The target was a NIPSNAP domain-containing protein from Acidimicrobiia: MVRMVRKAQVDSSDVARVRAWIERYTGYMAAADPEQVTVTSWMEAYGSYGQVYWMIDAPSLAVLDEFLERLPAEEGYREILKAGSELFVSGQTSDLLLKEV

The starting binder was a nanobody, numbered sequentially along its chain: EVQLVESGGGVVQPGGSLRLSCAASGFLSSYTYLYWYRQAAGIERELIARIQNEESIFYVDSVKGRFTISRDNSENTMYLQMNSLRAEDTGLYYCAKGYSGFPGEPPFKIWGQGTLVTVSS

This is the structural model for those sequences.
């Protein structure tokens, strides 16, 4: 199993718009390959305000790579990315790739 | 496993040319960002060129006009043509890929092992 942890800092006071975007983005990815890839989103309960985390779980690096390569080819995904412009702090997005031990 | 493998490094005189290649395992979509970085001794890796497609190419000032980045998706390969090489271009050259999966610049990159370029007289 591999897990990609994507972290981003919210950069908008429009809480409803941010929440709607997170749900849309997370839901799109979660529906793309539900047999192999699990996608969930999280915020810190007691930590930094506005930090959002995505957990993207796949059985292997090869499955994760194909999943990440295919999504941008879909117009619906690209429209979601465009709608999310300016919602997050530029330069404060990071991904961490983990392997199960 | 996903792999990037660089080749084409070597020893060349100042003013000379080299062509680096980066071969990727698996499919490269036209939306994947591809990068060349270099690392001189004692310095952190620095970005030198980036390509998403022919209309989305970036070069740092120090290589502009001397280096040309390109990609051939049918061969899953990226290239760096390096002309007018200088001693300060000496270093380990890495290719990397980043997915177009979040608004803005891809935060995650998969790296190759590097190929050594030495520019000396």
């Amino acid at each position: 199993m591999v897990r990609m942890v994507r972290k981003a800092q919210v950069d908008s006071s429009d809480v409803a718009r941010v929440r709607a975007w997170i749900e849309r983005y997370t839901g799109y990815m979660a529906a793309a390959d539900p047999e192999q890839v699990t996608v969930t989103s999280w915020m810190e309960a007691y930590g930094s305000y506005g930090q959002v985390y995505w957990m993207i779980d796949a059985p292997s690096l090869a499955v994760l790579d194909e999943f990440l390569e295919r999504l941008p080819a879909e117009e619906g995904y690209r429209e979601i990315l465009k709608a999310g412009s300016e919602l997050f702090v530029s330069g404060q997005t990071s991904d961490l790739l983990l392997k199960e031990v | 496993e996903v792999q990037l493998v660089e080749s084409g490094g070597g020893v060349v005189q100042p003013g000379g040319s080299l062509r680096l290649s980066c071969a990727a395992s698996g499919f490269l979509s036209s939306y994947t960002y591809l990068y060349w970085y270099r690392q001189a001794a004692g310095i952190e890796r620095e970005l030198i060129a980036r390509i998403q497609n022919e209309e989305s190419i970036f070069y740092v000032d120090s290589v502009k006009g001397r280096f040309t980045i390109s990609r051939d998706n049918s061969e899953n390969t990226m290239y760096l043509q390096m002309n007018s090489l200088r001693a300060e271009d000496t270093g380990l050259y890495y290719c990397a890929k980043g997915y177009s999966g979040f608004p803005g610049e891809p935060p995650f990159k998969i790296w190759g092992q590097g190929t050594l370029v030495t520019v000396s007289s």

All structures, and every gain or loss in binding, were computed rather than measured.

The first mutant carried F27N, in the binder's CDR1 loop, where F27 only grazed the target's E69. Its predicted hold on the target was much weaker, and no reliable bound pose emerged. So faint a contact does not explain the loss; the phenylalanine may have supported the loop's shape.

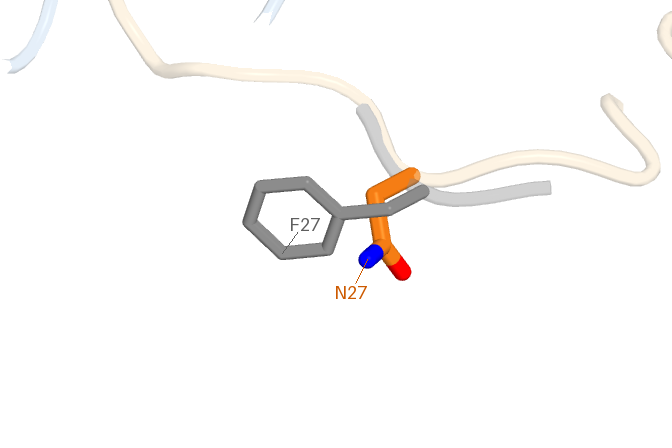
F27N, with the old side chain gray and the new one orange; target residues, blue in other close-ups, are too distant to appear. Only one of the repeated predictions is pictured each time, with dashes for its possible hydrogen bonds; a bond that most other predictions lack is treated as absent in the text.

L28I+S29D changed two neighbors in CDR1. L28 brushed the target's E69, while S29 hydrogen-bonded to it through both backbone and side chain. The pair was a large predicted loss for binding, leaving the binder's placement uncertain. An aspartate beside a glutamate probably brought repulsion, though neither swap was tested alone.

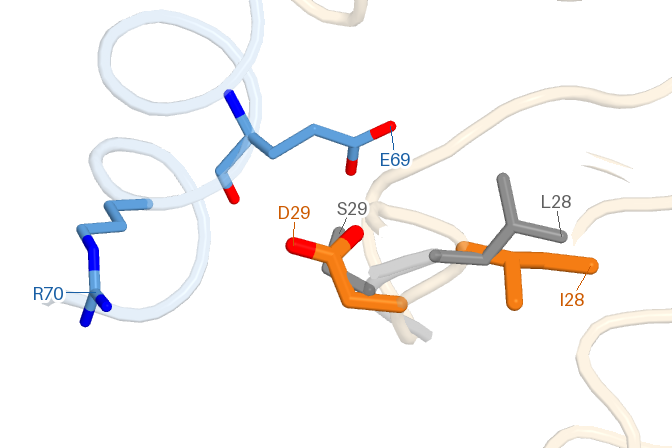
L28I+S29D, overlaid on the earlier pose beside target residues E69 and R70.

G101D+F102E moved to CDR3. The backbone of G101 hydrogen-bonded to the target's R6, Y25 and Y77, and F102 sat in a pocket formed by target residues R6, A8, W21, Y25, W54, F88 and T93. This mutant was predicted to bind far worse. It had no convincing pose, plausibly because burying a charge among aromatic rings is costly, even with an arginine nearby.

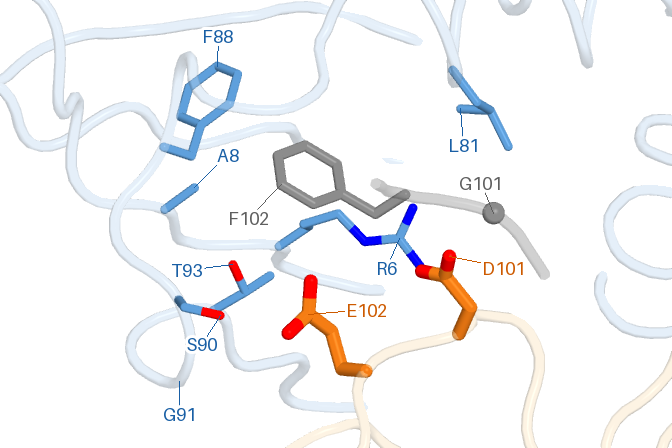
G101D+F102E, overlaid on the earlier pose near target residues including R6, A8, F88 and T93.

L28D+F102L paired an acid at the edge of the target's E69 with a smaller hydrophobic residue in that aromatic pocket. The swaps rendered the binder much less potent in predicted binding. Without a dependable pose, the damage could not be assigned to either one.

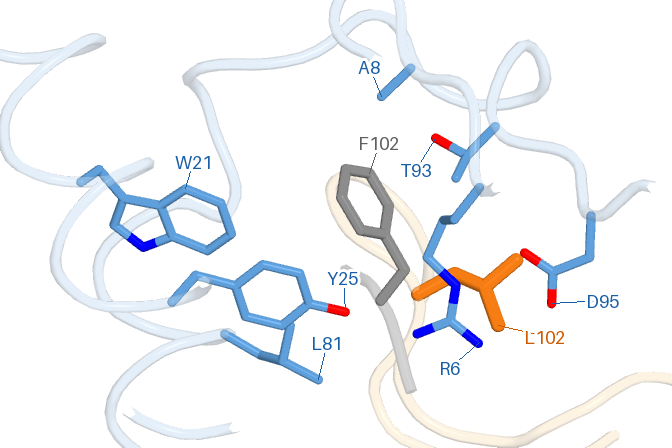
The F102L swap among target residues including R6, W21, Y25 and L81.

P103L+P107T replaced two CDR3 prolines. P103 rested on the target's W21, L81 and G84, and P107 lay along its T93, S94 and D95. Modeling suggested that the binder gained affinity, and this became the best design so far. L103 now met target residues S85, F88 and T93, while T107 touched S94 and hydrogen-bonded to the backbone of D95. The binder's F102 also reached the target's L81, although G101 lost its hydrogen bonds. Removing the rigid prolines may have let the loop settle against the target's strand.

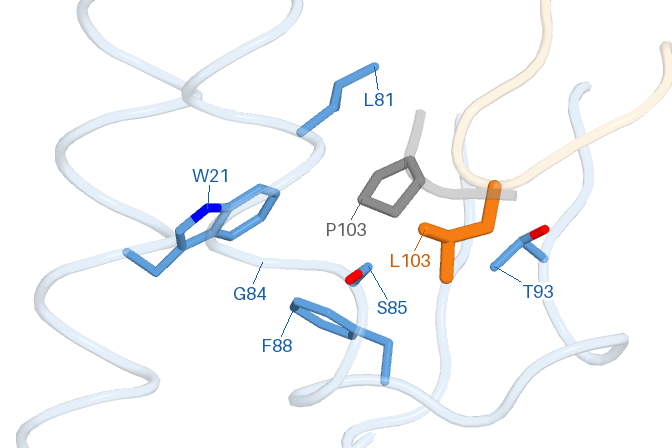
The P103L swap with target residues W21, L81, G84, S85, F88 and T93.

On that new background came T32N+T107K. T32 touched and hydrogen-bonded to the target's E69, and T107 held the backbone of its D95. The modeled grip was much weaker, with no well-defined complex. Both sites may suit a compact side chain better than these replacements.

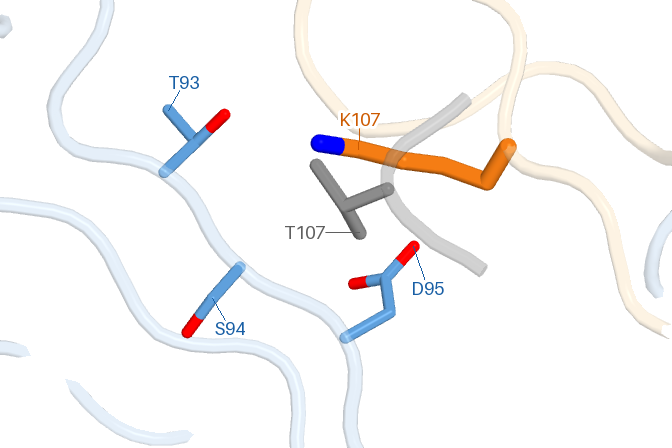
The T107K swap beside target residues T93, S94 and D95.

L103P+K109D restored a proline where leucine touched the target's S85, F88 and T93, and reversed the charge of K109, which had no lasting target contact. This was a major loss for computed binding, and the pose was unresolved. Proline may have undone useful packing, or the added acid may have suited this partly acidic surface poorly.

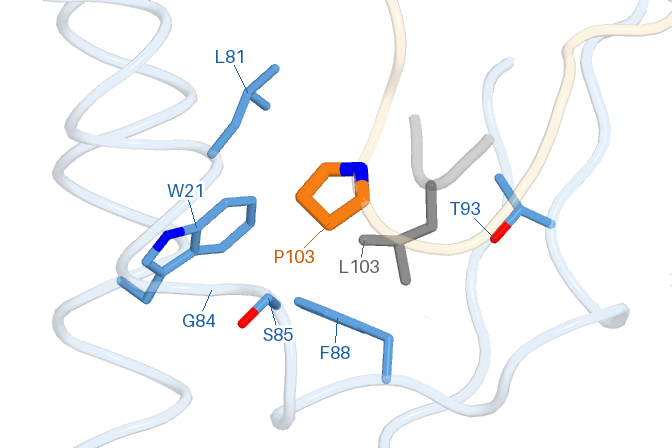
The L103P swap near target residues including S85, F88 and T93.

L28T+F108N made two hydrophobic positions polar. L28 hardly reached the target's E69, whereas F108 lay against its M4, D95 and L97. The mutant was expected to bind much worse and could not be placed reliably. Asparagine would be poor cover for methionine and leucine, though the CDR1 swap may also have contributed.

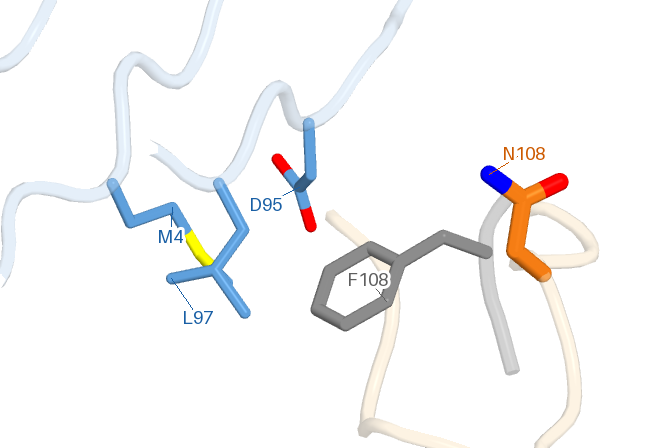
The F108N swap with target residues M4, D95 and L97.

Y99A trimmed a CDR3 tyrosine that lay across D65, L68 and E69 on a target helix and hydrogen-bonded to D65. In the prediction, this single swap left the binder far less potent. Alanine kept only a glancing contact with L68, suggesting that the tyrosine's packing, its hydrogen bond or both were important.

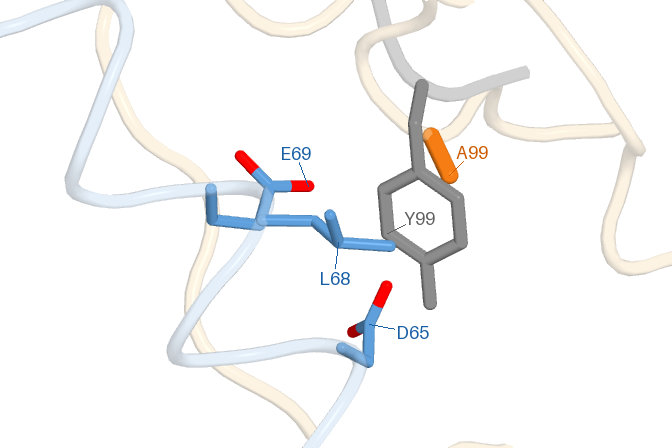
Y99A facing target residues D65, L68 and E69.

T32Q+Y99K altered the same tyrosine along with the threonine bonded to the target's E69. Modeling indicated a steep drop in affinity and gave no trustworthy pose. Lysine might seem a natural partner for an acidic helix, but its charge apparently could not make up for changing both the ring and the threonine.

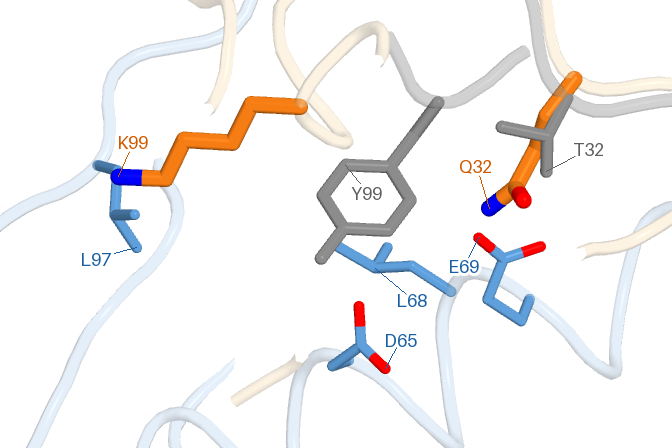
T32Q+Y99K, overlaid on the earlier pose with target residues D65, L68, E69 and L97.

Y31W+Y99F kept both positions aromatic. Y31 touched the target's P72, A73 and R78 and hydrogen-bonded to R78, while Y99 bonded to its D65. The predicted hold on the target was weaker. W31 kept the packing without the hydrogen bond, and F99 lost its own bond and shifted to target residues M4, L61 and D65. The binder's S29 also lost its backbone bond to E69. New contacts elsewhere did not compensate, so one or both tyrosine hydroxyls probably mattered.

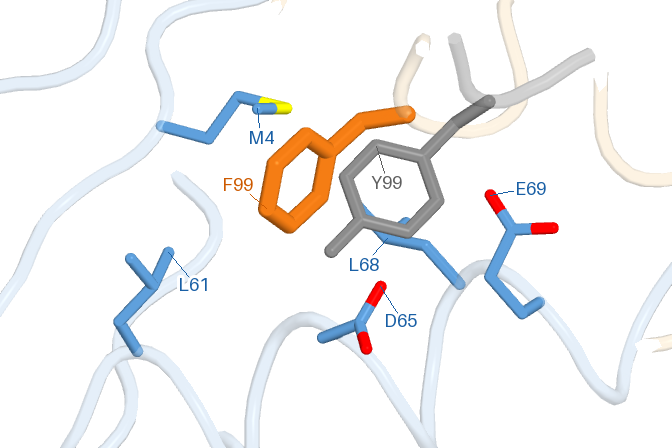
The Y99F swap with target residues M4, L61, D65, L68 and E69.

F102L+L103M changed the phenylalanine in the aromatic pocket and the leucine against the target's S85, F88 and T93. The combination was a predicted gain for binding and became the best design so far. L102 retained target residues W21, Y25, W54, F88 and T93. M103 touched the target's S85, S90 and T93, with a backbone hydrogen bond to T93, and the binder's S100 gained a backbone bond to the target's R6. The pocket evidently did not require a ring, and the two swaps may together have seated the backbone better.

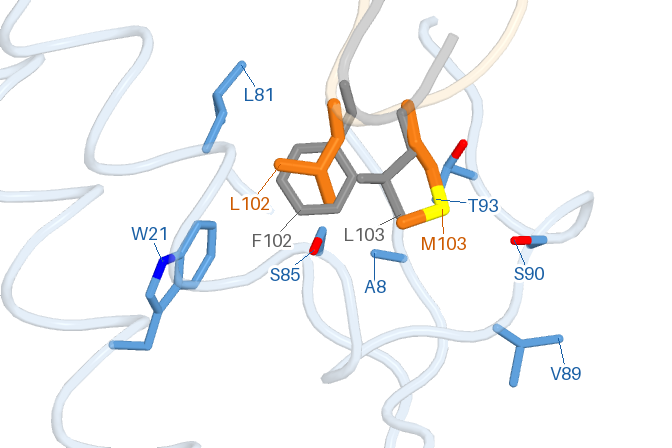
F102L+L103M among target residues including W21, S85, S90 and T93.

S100L was added next, at a serine whose only contact was that backbone bond to R6. This mutant was predicted to bind better, and it was carried forward. Leucine kept the bond and added packing against the target's P72, likely a useful hydrophobic contact. Elsewhere, the binder's F27 settled onto target residues E69 and R70 and its L102 reached R6, while a few contacts, including Y31 with the target's A73, fell away.

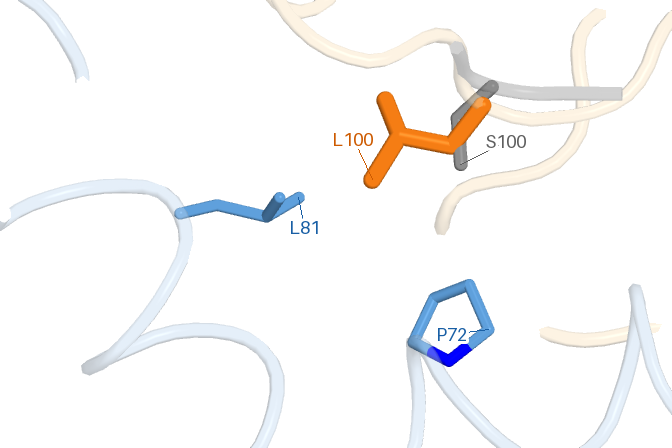
S100L beside target residues P72 and L81.

L102F+T107P brought back two starting residues. L102 occupied the aromatic pocket, and T107 rested on the target's D95. The reversal made the binder much less potent in modeled binding. F102 touched more of the pocket, but P107 met only the target's S94, and hydrogen bonds from the binder's L100 and E105 to the target's R6 and T93 disappeared. The bulkier ring, the stiffer proline or both may have unseated the remodeled loop.

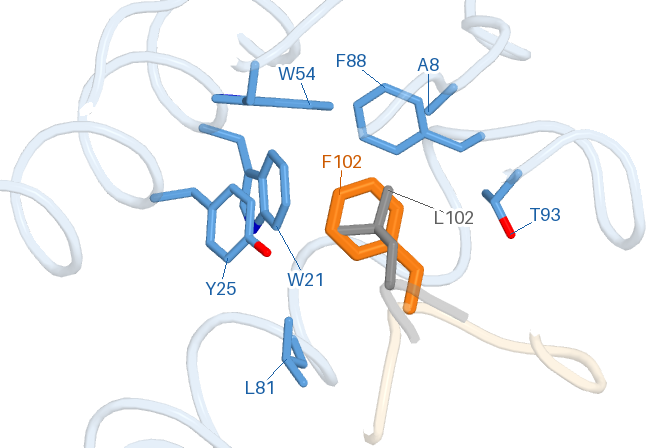
The L102F swap among target residues including W21, Y25, W54 and F88.

G101D+M103D introduced two acids. G101 lightly brushed the target's R6, L81 and D95, and M103 lay on its S85, F88, S90 and T93. Modeling suggested a large loss of affinity. D101 hydrogen-bonded to the target's T93 and D103 to the backbone of its G91, but the methionine's packing was gone. The new bonds probably could not repay the cost of pulling charges out of water.

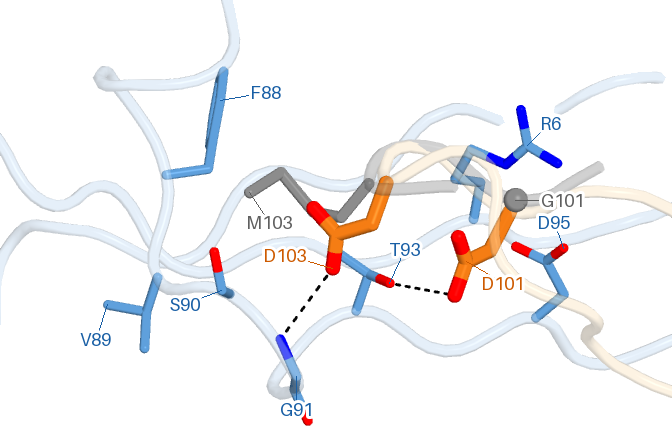
G101D+M103D near target residues including R6, G91, T93 and D95.

K97R+F108M changed a lysine salt-bridged to the target's D65 and E69 and the phenylalanine on its M4, D95 and L97. The result was a heavy predicted loss for binding. Both new residues kept the same partners, so the contacts offer little explanation; side-chain shape may have mattered.

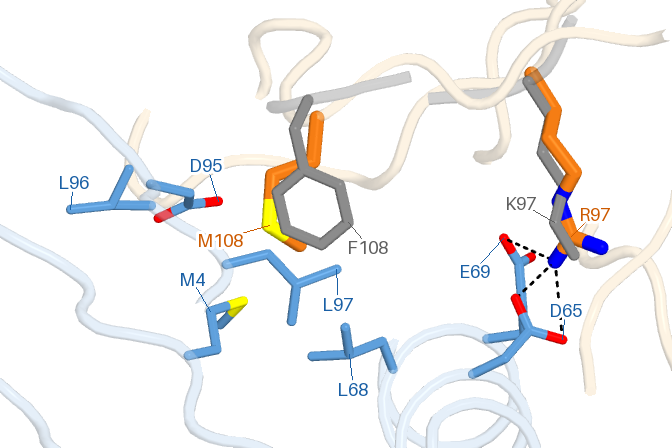
K97R+F108M with target residues including M4, D65, E69, D95 and L97.

The best design overall carried S100L+F102L+P103M+P107T and was predicted to bind far better than the start, with a confidently modeled interface.

Its sequence was: EVQLVESGGGVVQPGGSLRLSCAASGFLSSYTYLYWYRQAAGIERELIARIQNEESIFYVDSVKGRFTISRDNSENTMYLQMNSLRAEDTGLYYCAKGYLGLMGEPTFKIWGQGTLVTVSS

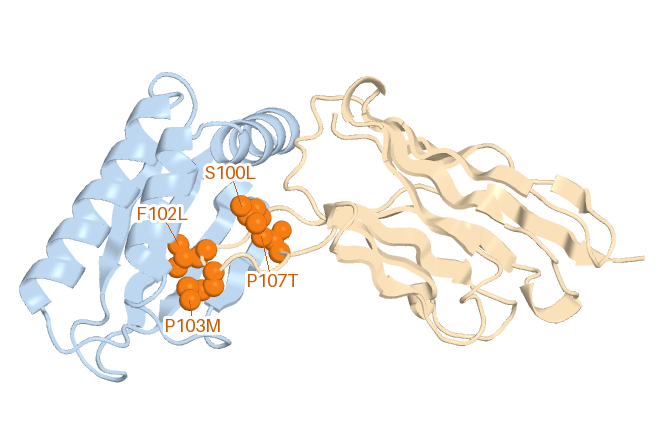
The final complex, with the target pale blue, the binder pale orange and the side chains that differ from the start shown as orange spheres.

The predictions favored a binder that paired precise polar contacts with hydrophobic packing. Against the target's acidic D65 and E69, they favored keeping the binder's K97 and the hydroxyl-bearing S29, T32 and Y99, with F27 alongside and Y31 bonded to the target's R78. All the gains came in CDR3: leucine at 100 against the target's P72, leucine at 102 in the aromatic pocket together with methionine at 103, and threonine at 107 along the strand. Glycine at 101 and phenylalanine at 108 were best left in place, though these preferences, like most here, rested on paired swaps. The predictions argued against acids at binder positions 101 to 103, returning prolines to 103 or 107, and removing the rings at 27, 99 or 108.